Researcher: The target is thioredoxin from Nonlabens: MSKFGELINTEKPVLLSFFTEWNEESQSMQDILKNVAATLGDQAKVIKINVDKNVELSNALRIKTLPTFILYKSGEMMWRQSGIQDGNALVTLLQQYS

The starting binder is: DIVIDFYDLLEYLRKKYPVEPIKLPNGELFLLEDDYEFDENGFPRRKRRFYIAFYIKDGNVTVFVFDDVSFDENKVISEILKKIQ

Backbone model:
Amino acid sequence: MSKFGELINTEKPVLLSFFTEWNEESQSMQDILKNVAATLGDQAKVIKINVDKNVELSNALRIKTLPTFILYKSGEMMWRQSGIQDGNALVTLLQQYS
Amino acid sequence: DIVIDFYDLLEYLRKKYPVEPIKLPNGELFLLEDDYEFDENGFPRRKRRFYIAFYIKDGNVTVFVFDDVSFDENKVISEILKKIQ
């Protein structure tokens, strides 16, 4: 199975967060995402994806603005939104799919 | 840091979309059809057909996306042929 397929094909929710090192809005999410991951523990995975290191994947997923977030569960894209996100909203969202 | 190279991505896509490649001048085309769109709160709403195409030539990949609902497969291929001249 492909590495990407293994990453997203789990029963628990996986939140992909697309970022670059030069984009301040996506950088501002780093501490928030750490807190989201800590709050959820084993209930969800939060994974950061550097767009500059994943150009083909980012194009295939039509990532156009940053930050962009995609929630996968069992290989299916369940939720997707661009822009700054509230940490408590992300926790609530991920709990709904846990 | 996660790095998904093109060959890993291609392996994923071939398994998810079991399609045969289309032979084009000097390369191959993997033409995929999908139908998702998300509302302003990030949840799926009505499906909206789009095409995503991977043109592979000499070990390089070019990605095309067509989200105009009036496009069918033949129109997409003809637009790609114009761009790879």
């Amino acid at each position: 199975m492909s590495k990407f397929g293994e990453l997203i094909n789990t029963e628990k929710p996986v939140l992909l967060s697309f970022f670059t090192e030069w984009n301040e809005e996506s950088q501002s999410m780093q501490d928030i995402l750490k807190n989201v991951a800590a709050t959820l523990g084993d209930q969800a995975k939060v994974i950061k994806i550097n767009v500059d290191k994943n150009v083909e994947l980012s194009n295939a997923l039509r990532i156009k603005t940053l930050p962009t977030f995609i929630l996968y569960k069992s290989g299916e894209m369940m939720w997707r939104q661009s822009g700054i996100q509230d940490g408590n909203a992300l926790v609530t969202l991920l709990q709904q799919y846990s | 840091d996660i790095v998904i190279d093109f060959y890993d991505l291609l392996e994923y896509l071939r398994k998810k979309y079991p399609v045969e490649p289309i032979k084009l001048p000097n390369g191959e085309l993997f033409l995929l059809e999908d139908d998702y769109e998300f509302d302003e709160n990030g949840f799926p709403r009505r499906k909206r057909r789009f095409y995503i195409a991977f043109y592979i030539k000499d070990g390089n990949v070019t990605v095309f996306v067509f989200d105009d609902v009036s496009f069918d497969e033949n129109k997409v291929i003809s637009e790609i042929l114009k761009k790879i001249q």

Modeller: All structures and binding changes here are computed predictions, not lab measurements.

Researcher: What's the predicted binding verdict on the binder edit Y12F?

Modeller: Indifferent: no real change is predicted. Binder Y12, in the first helix, rests against target F4, G5 and I8. Phenylalanine keeps those contacts, so the hydroxyl appears dispensable. The starting design remains our template, the best so far and the one we edit next.

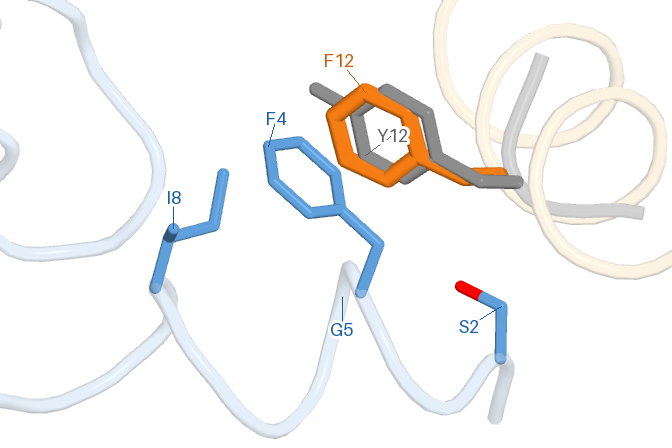
Binder edit Y12F is shown with the old side chain gray, the new one orange, and target S2, F4, G5 and I8 blue. Only one of the repeated predictions is pictured each time, with dashes for its possible hydrogen bonds; the text goes by what most predictions agree on, which may be fewer bonds.

Researcher: I'm worried Y12F/Y36I/R49P/F50V might wreck binding. Should I be?

Modeller: No, it is predicted to leave binding about the same, and the template stays. Binder F12 keeps its contacts, and loop position 49 has no steady partner either way. However, loop position 36 lets go of target R62 and M77, strand position 50 leaves R62, and binder D1 loses its salt bridge to target K53. The contacts don't explain why these losses cost so little.

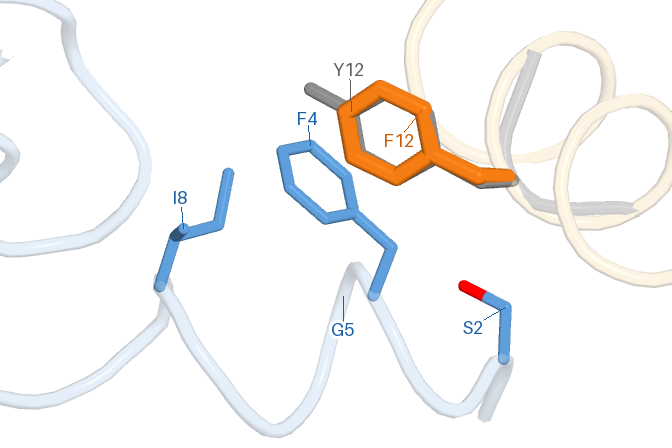
This candidate's Y12F edit is shown beside target S2, F4, G5 and I8.

Researcher: Would I2V/I4F/F6V/D8H be expected to strengthen the binder's grip?

Modeller: No, predicted binding stays roughly where it was, so the template is unchanged. In the opening loop, binder V2 keeps its backbone hydrogen bond to target N54, and the new phenylalanine adds target S2, L7 and I49. In the first helix, binder V6 adds target L57, but H8 loses the aspartate's hydrogen bonds to the backbone of target K3 and F4. Gains and losses may cancel.

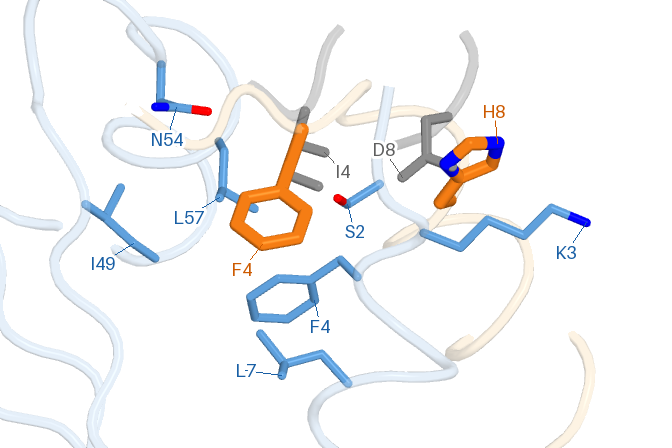
Binder edits I4F and D8H appear with target S2, K3, F4, L7, I49, N54 and L57.

Researcher: What's the verdict on I4F alone?

Modeller: Indifferent: modelled binding hardly moves, and we keep the template. The ring retains the isoleucine's contacts with target K3, F4 and L57 and reaches L7, while the backbone still bonds to target N54. There seems to be room for a larger hydrophobic group, but no reward for it.

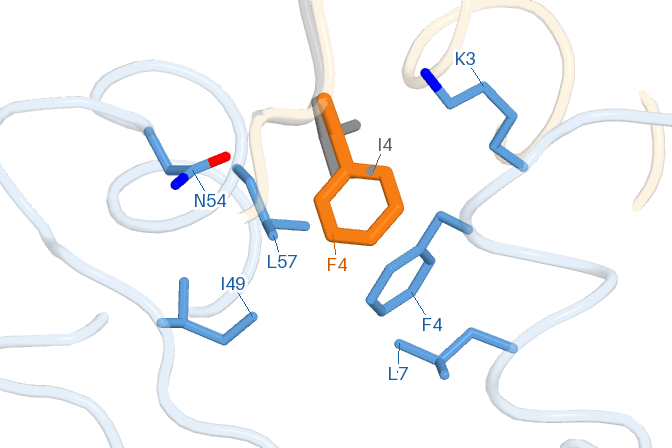
Binder edit I4F sits among target K3, F4, L7, I49, N54 and L57.

Researcher: Should I worry about D1S/I4F/E11S/Y12R?

Modeller: Yes, binding is predicted to worsen greatly, so the candidate is dropped. It cannot be placed reliably on the target, leaving only the old contacts to reason from. Serine removes the charge that paired binder D1 with target K53, E11S shortens a side chain touching target S2, and Y12R brings charge beside hydrophobic target F4 and I8. I4F was tolerated alone, which points toward the other edits or their combination.

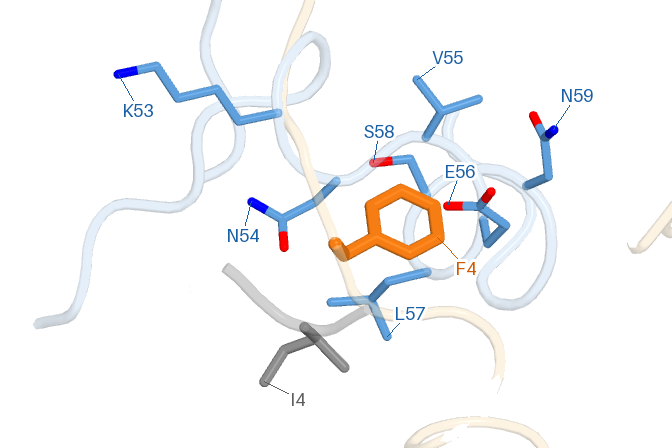
I4F is shown with the candidate laid onto the template's pose, near target K53, N54, E56 and L57.

Researcher: Would V65L tighten the modelled grip?

Modeller: No, predicted binding is about level, and the template stands. On the fourth strand, leucine lies against target R62 as valine did, so its extra length finds no new partner. Elsewhere, binder V3 loses its backbone hydrogen bond to target K3.

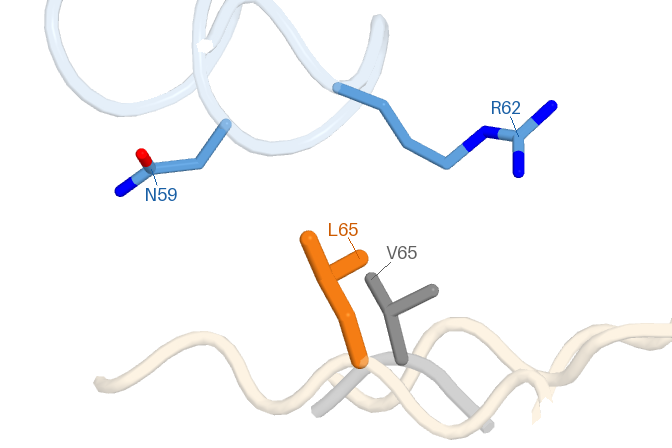
Binder edit V65L is drawn with target N59 and R62.

Researcher: What's the verdict on I4V/K15R/V65L/K83A?

Modeller: Favorable: stronger predicted binding, and all four edits enter the template. Binder V4 gives up target K3 but keeps F4, L57 and the backbone bond to N54. Binder R15, in the first helix, only grazes target M1, L65 stays against target R62, and position 83 in the second helix has no steady contact before or after. Binder V3 and V61 lose contacts with target K3 and E56, respectively. None of this explains the gain, and no single edit can take credit.

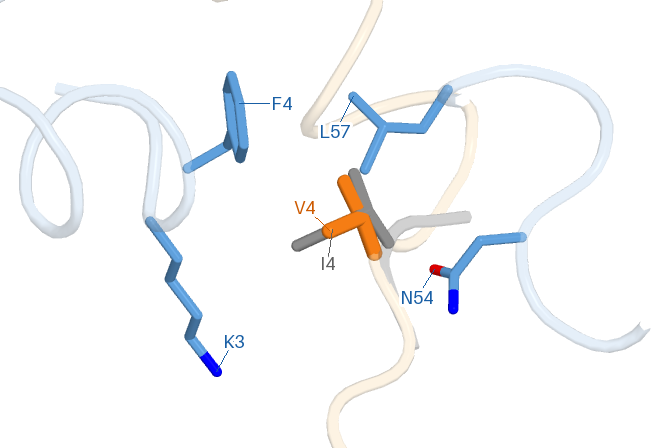
Binder edit I4V appears beside target K3, F4, N54 and L57.

Researcher: I'm worried I2T might hurt. Should I be?

Modeller: Yes, binding is predicted to worsen, so I2 stays. Its backbone bond to target N54 survives the edit, but the side chain shifts from target I47 to I49. Threonine's hydroxyl probably suits these hydrophobic neighbors less well. Farther away, binder Y36 loses its backbone bond to target R62 and its contact with M77, while binder R48 approaches target R62, bringing positive charges together.

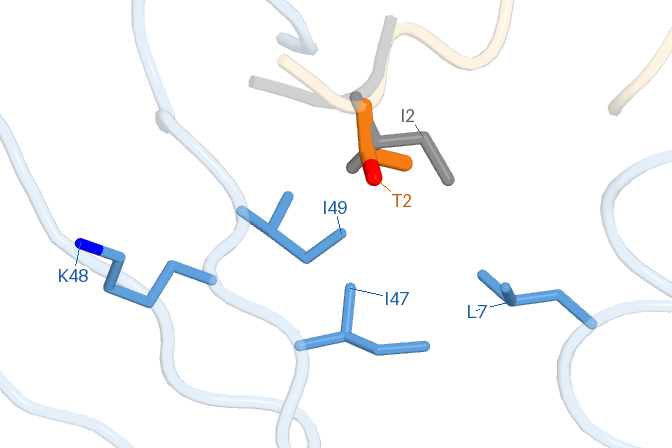
Binder edit I2T is shown with target L7, I47, K48 and I49.

Researcher: Would D8E/F38Y/F43N/F50Y strengthen the predicted hold?

Modeller: No, the predicted hold is far weaker, with no trustworthy bound arrangement, and we keep the template. D8E lengthens a side chain that bonded to the target backbone at K3 and F4. F38Y adds a hydroxyl to a loop ring against target M77, W79 and R80, and F50Y adds one beside target R62. F43N replaces a loop ring on target W79 and L93 with a small polar amide. That looks costly, but its effect isn't isolated.

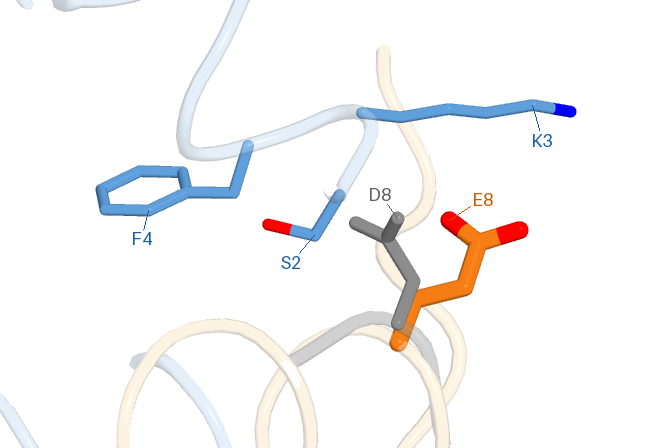
Binder edit D8E is drawn beside target S2, K3 and F4.

Researcher: How does D8Y fare?

Modeller: Very unfavorably: predicted binding is much weaker, the binder's placement is uncertain, and D8 stays. A short carboxylate is well suited to accepting hydrogen bonds from the backbone at a helix start, as at target K3 and F4. Histidine lost those bonds in an earlier combination without a net penalty, so tyrosine's bulk or the changed template may also matter.

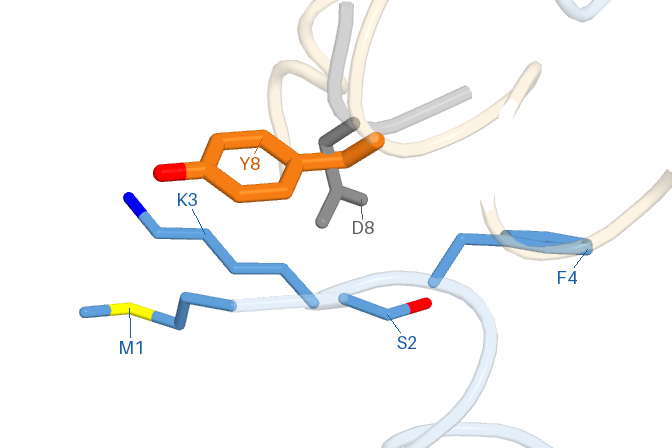
Binder edit D8Y appears with target M1, S2, K3 and F4.

Researcher: Is D1A/I2V/V3A/E11L cause for concern?

Modeller: Yes, binding is expected to fall sharply, so the template holds. Binder A1 loses the salt bridge to target K53, though it also escapes the like charge of target E21. Binder V2 keeps target I47 and N54, A3 just brushes N54, and L11 still meets target S2. Binder R48 again nears target R62. The charge changes may contribute, but such modest shifts don't fully explain so large a drop.

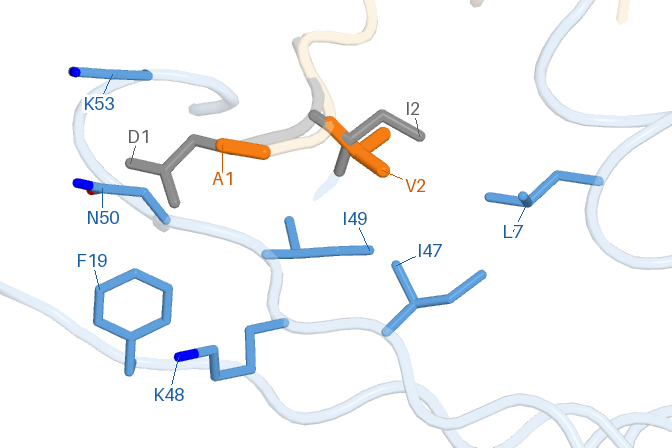
Binder edits I2V and D1A are shown near target L7, I47, I49, N50 and K53.

Researcher: Would V4S improve the computed grip?

Modeller: No, it greatly weakens the computed grip and leaves no dependable pose, so V4 is retained. Valine nestles against target F4 and L57, as isoleucine and phenylalanine also did. Small, polar serine probably cannot cover that hydrophobic patch.

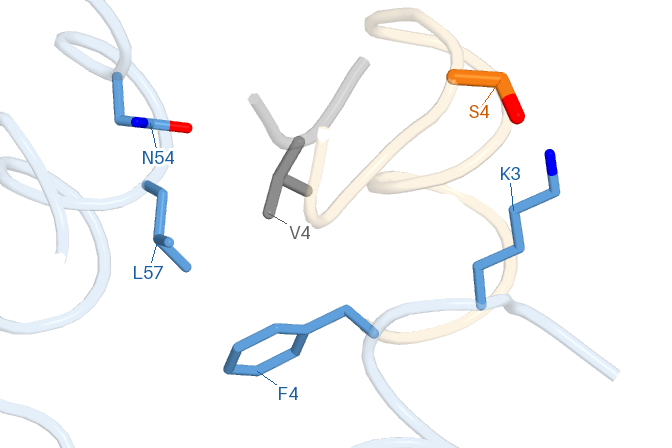
V4S is shown with the candidate overlaid on the template's pose, beside target K3, F4, N54 and L57.

Researcher: What's the verdict on G42A?

Modeller: Unfavorable: much weaker predicted binding, with no reliable placement, so glycine stays. Binder G42 lies in a loop and hydrogen-bonds to target R80, backbone to backbone. Glycine allows close approach and backbone angles that other residues resist, so even a methyl group may crowd the target or distort the loop.

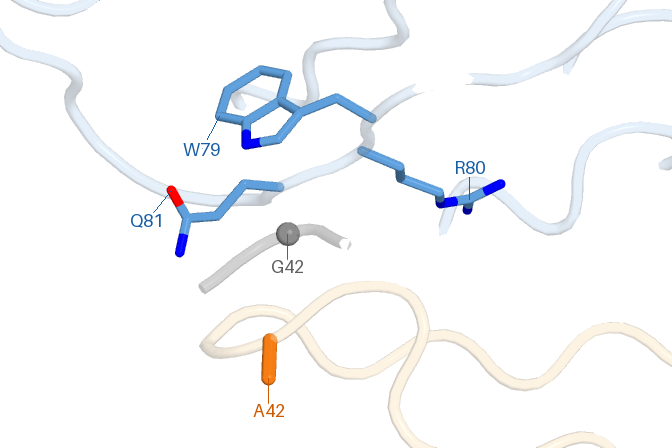
G42A is shown with the candidate laid onto the template's pose, next to target W79, R80 and Q81.

Researcher: Should I be uneasy about D1E/Y12V/G42V/F50K?

Modeller: Yes, predicted binding is far worse, no convincing complex emerges, and the candidate is set aside. D1E keeps the charge that paired with target K53, but Y12V removes the ring covering target F4, G5 and I8. G42V puts a branched side chain at the backbone pairing with target R80, and F50K brings positive charge toward target R62. Given G42A, losing glycine could be enough, though any of these may contribute.

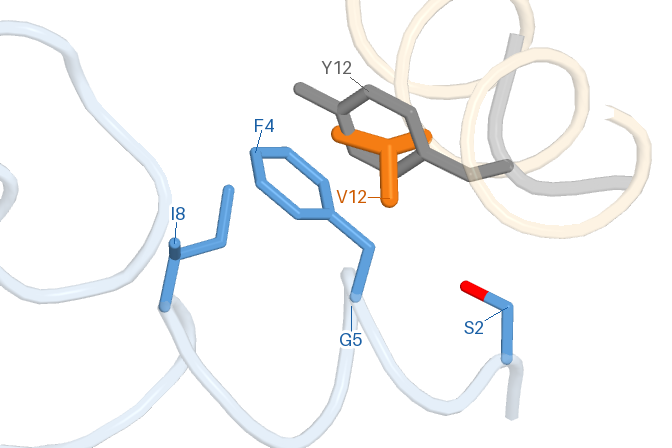
Binder edit Y12V is drawn with target S2, F4, G5 and I8.

Researcher: Would G42M give a firmer predicted grip?

Modeller: No, the predicted grip is far weaker and the pose again uncertain, so the template is unchanged. Methionine is flexible and unbranched, yet it shares alanine's fate. This suggests the backbone pairing with target R80 depends on having no side chain here.

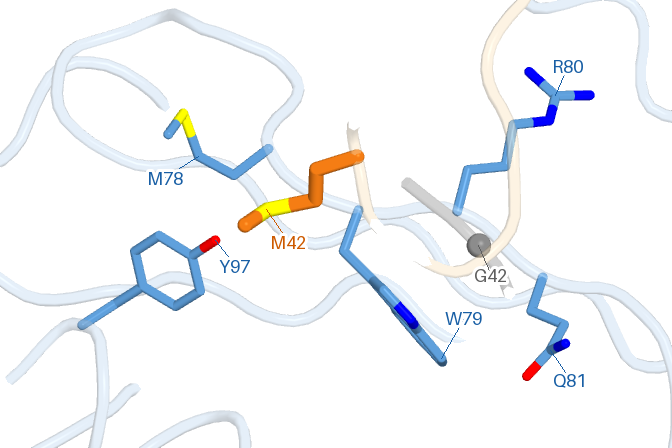
G42M is shown with the candidate overlaid on the template's pose, among target M78, W79, R80, Q81 and Y97.

Researcher: And the verdict on Y36I alone?

Modeller: Unfavorable: weaker modelled binding, so Y36 stays. This binder loop residue lies against target R62 and M77 and makes a backbone hydrogen bond to R62. Isoleucine maintains none of that. A broad ring probably spans the arginine and methionine better than a short, branched chain. The edit passed in an earlier combination, so its cost seems to depend on the surrounding sequence.

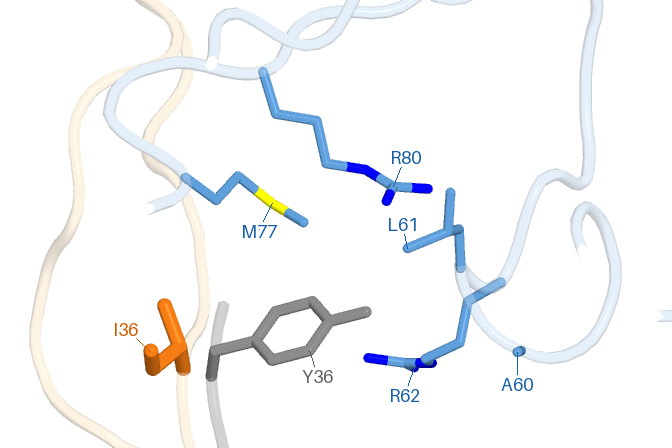
Binder edit Y36I appears near target A60, L61, R62, M77 and R80.

Researcher: I'm worried V63S might wreck binding. Should I be?

Modeller: No, it is predicted to enhance binding greatly, and it joins the template. On the fourth strand, valine merely touched target N59. Serine keeps that contact and adds a hydrogen bond. As this is the only edit, the gain belongs to it, most likely because a small hydroxyl-bearing side chain gives the polar asparagine a partner.

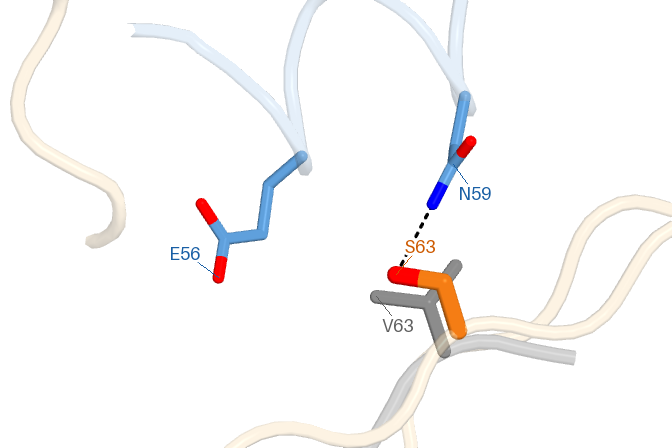
Binder edit V63S is shown beside target E56 and N59.

Researcher: Would L9I/Y12L/P44A/L65Y strengthen the modelled hold?

Modeller: No, modelled binding is far weaker, without a credible pose, so none is adopted. Binder L9, in the first helix, fits against target E56, L57 and A60, and isoleucine branches differently. Y12L removes the ring on target F4, G5 and I8, P44A may loosen a loop where proline skimmed target M78, and L65Y adds bulk beside target R62. Their effects can't be separated.

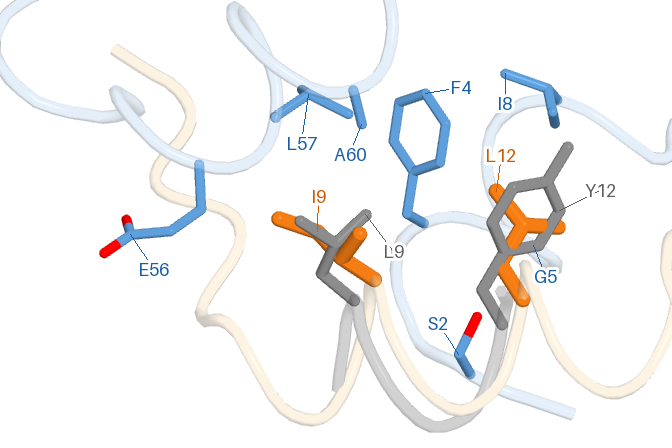
Binder edits Y12L and L9I are drawn with target F4, G5, I8, E56, L57 and A60.

Researcher: What's the verdict on F50V alone?

Modeller: Unfavorable: much weaker predicted binding, so F50 stays on the third strand. Valine still touches target R62, but binder R48 moves close to that like charge, and binder Y36 loses target M77. The ring may help organize its neighbors around the arginine. F50V was tolerated alongside Y12F/Y36I/R49P in the starting design, so any such role depends on context.

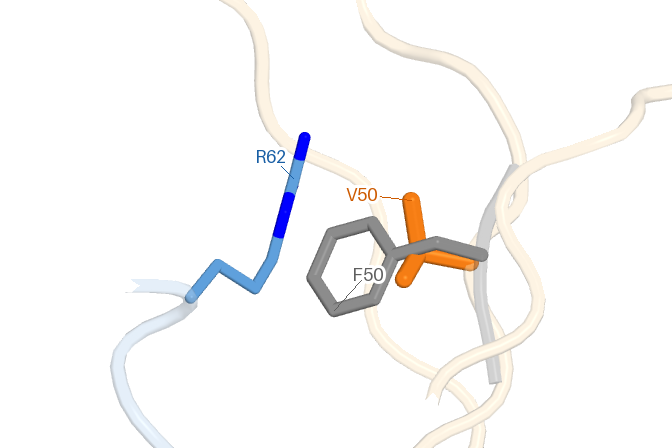
Binder edit F50V is shown with target R62.

Researcher: Which design is best overall?

Modeller: The one carrying I4V/K15R/V63S/V65L/K83A, which has a confidently modelled interface and is predicted to bind far better than the start: DIVVDFYDLLEYLRRKYPVEPIKLPNGELFLLEDDYEFDENGFPRRKRRFYIAFYIKDGNVTSFLFDDVSFDENKVISEILKAIQ

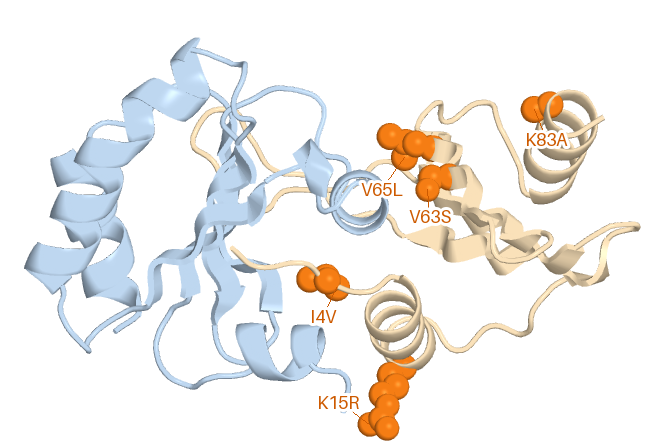
The whole final complex shows the target in pale blue and the binder in pale orange, with side chains that differ from the start as orange spheres.

Researcher: What does this target want from a binder?

Modeller: The predictions favor hydrophobic cover near the target's N-terminal helix: binder I2 on target L7 and I47, and a nonpolar residue at binder position 4 on target F4 and L57. Tyrosine or phenylalanine serves at binder position 12, though nonaromatic replacements appear only in combinations. Binder D8 suits the target backbone at K3 and F4, and binder D1 pairs with target K53.

Along the target strand from M77 to Q81, they favor backbone hydrogen bonding through a binder loop with glycine at 42, flanked by the F38 and F43 rings. Around target R62, the improved templates prefer aromatics at binder positions 36 and 50. The clearest predicted gain comes from a small hydrogen-bonding side chain, binder S63, facing target N59.

In the binder, the predictions argue against a side chain at 42, polar residues at 2 or 4, tyrosine at 8, and trimming the ring at 36 or 50 on its own. Also watch for binder R48 drifting toward target R62, which repeatedly accompanies weaker predicted binding.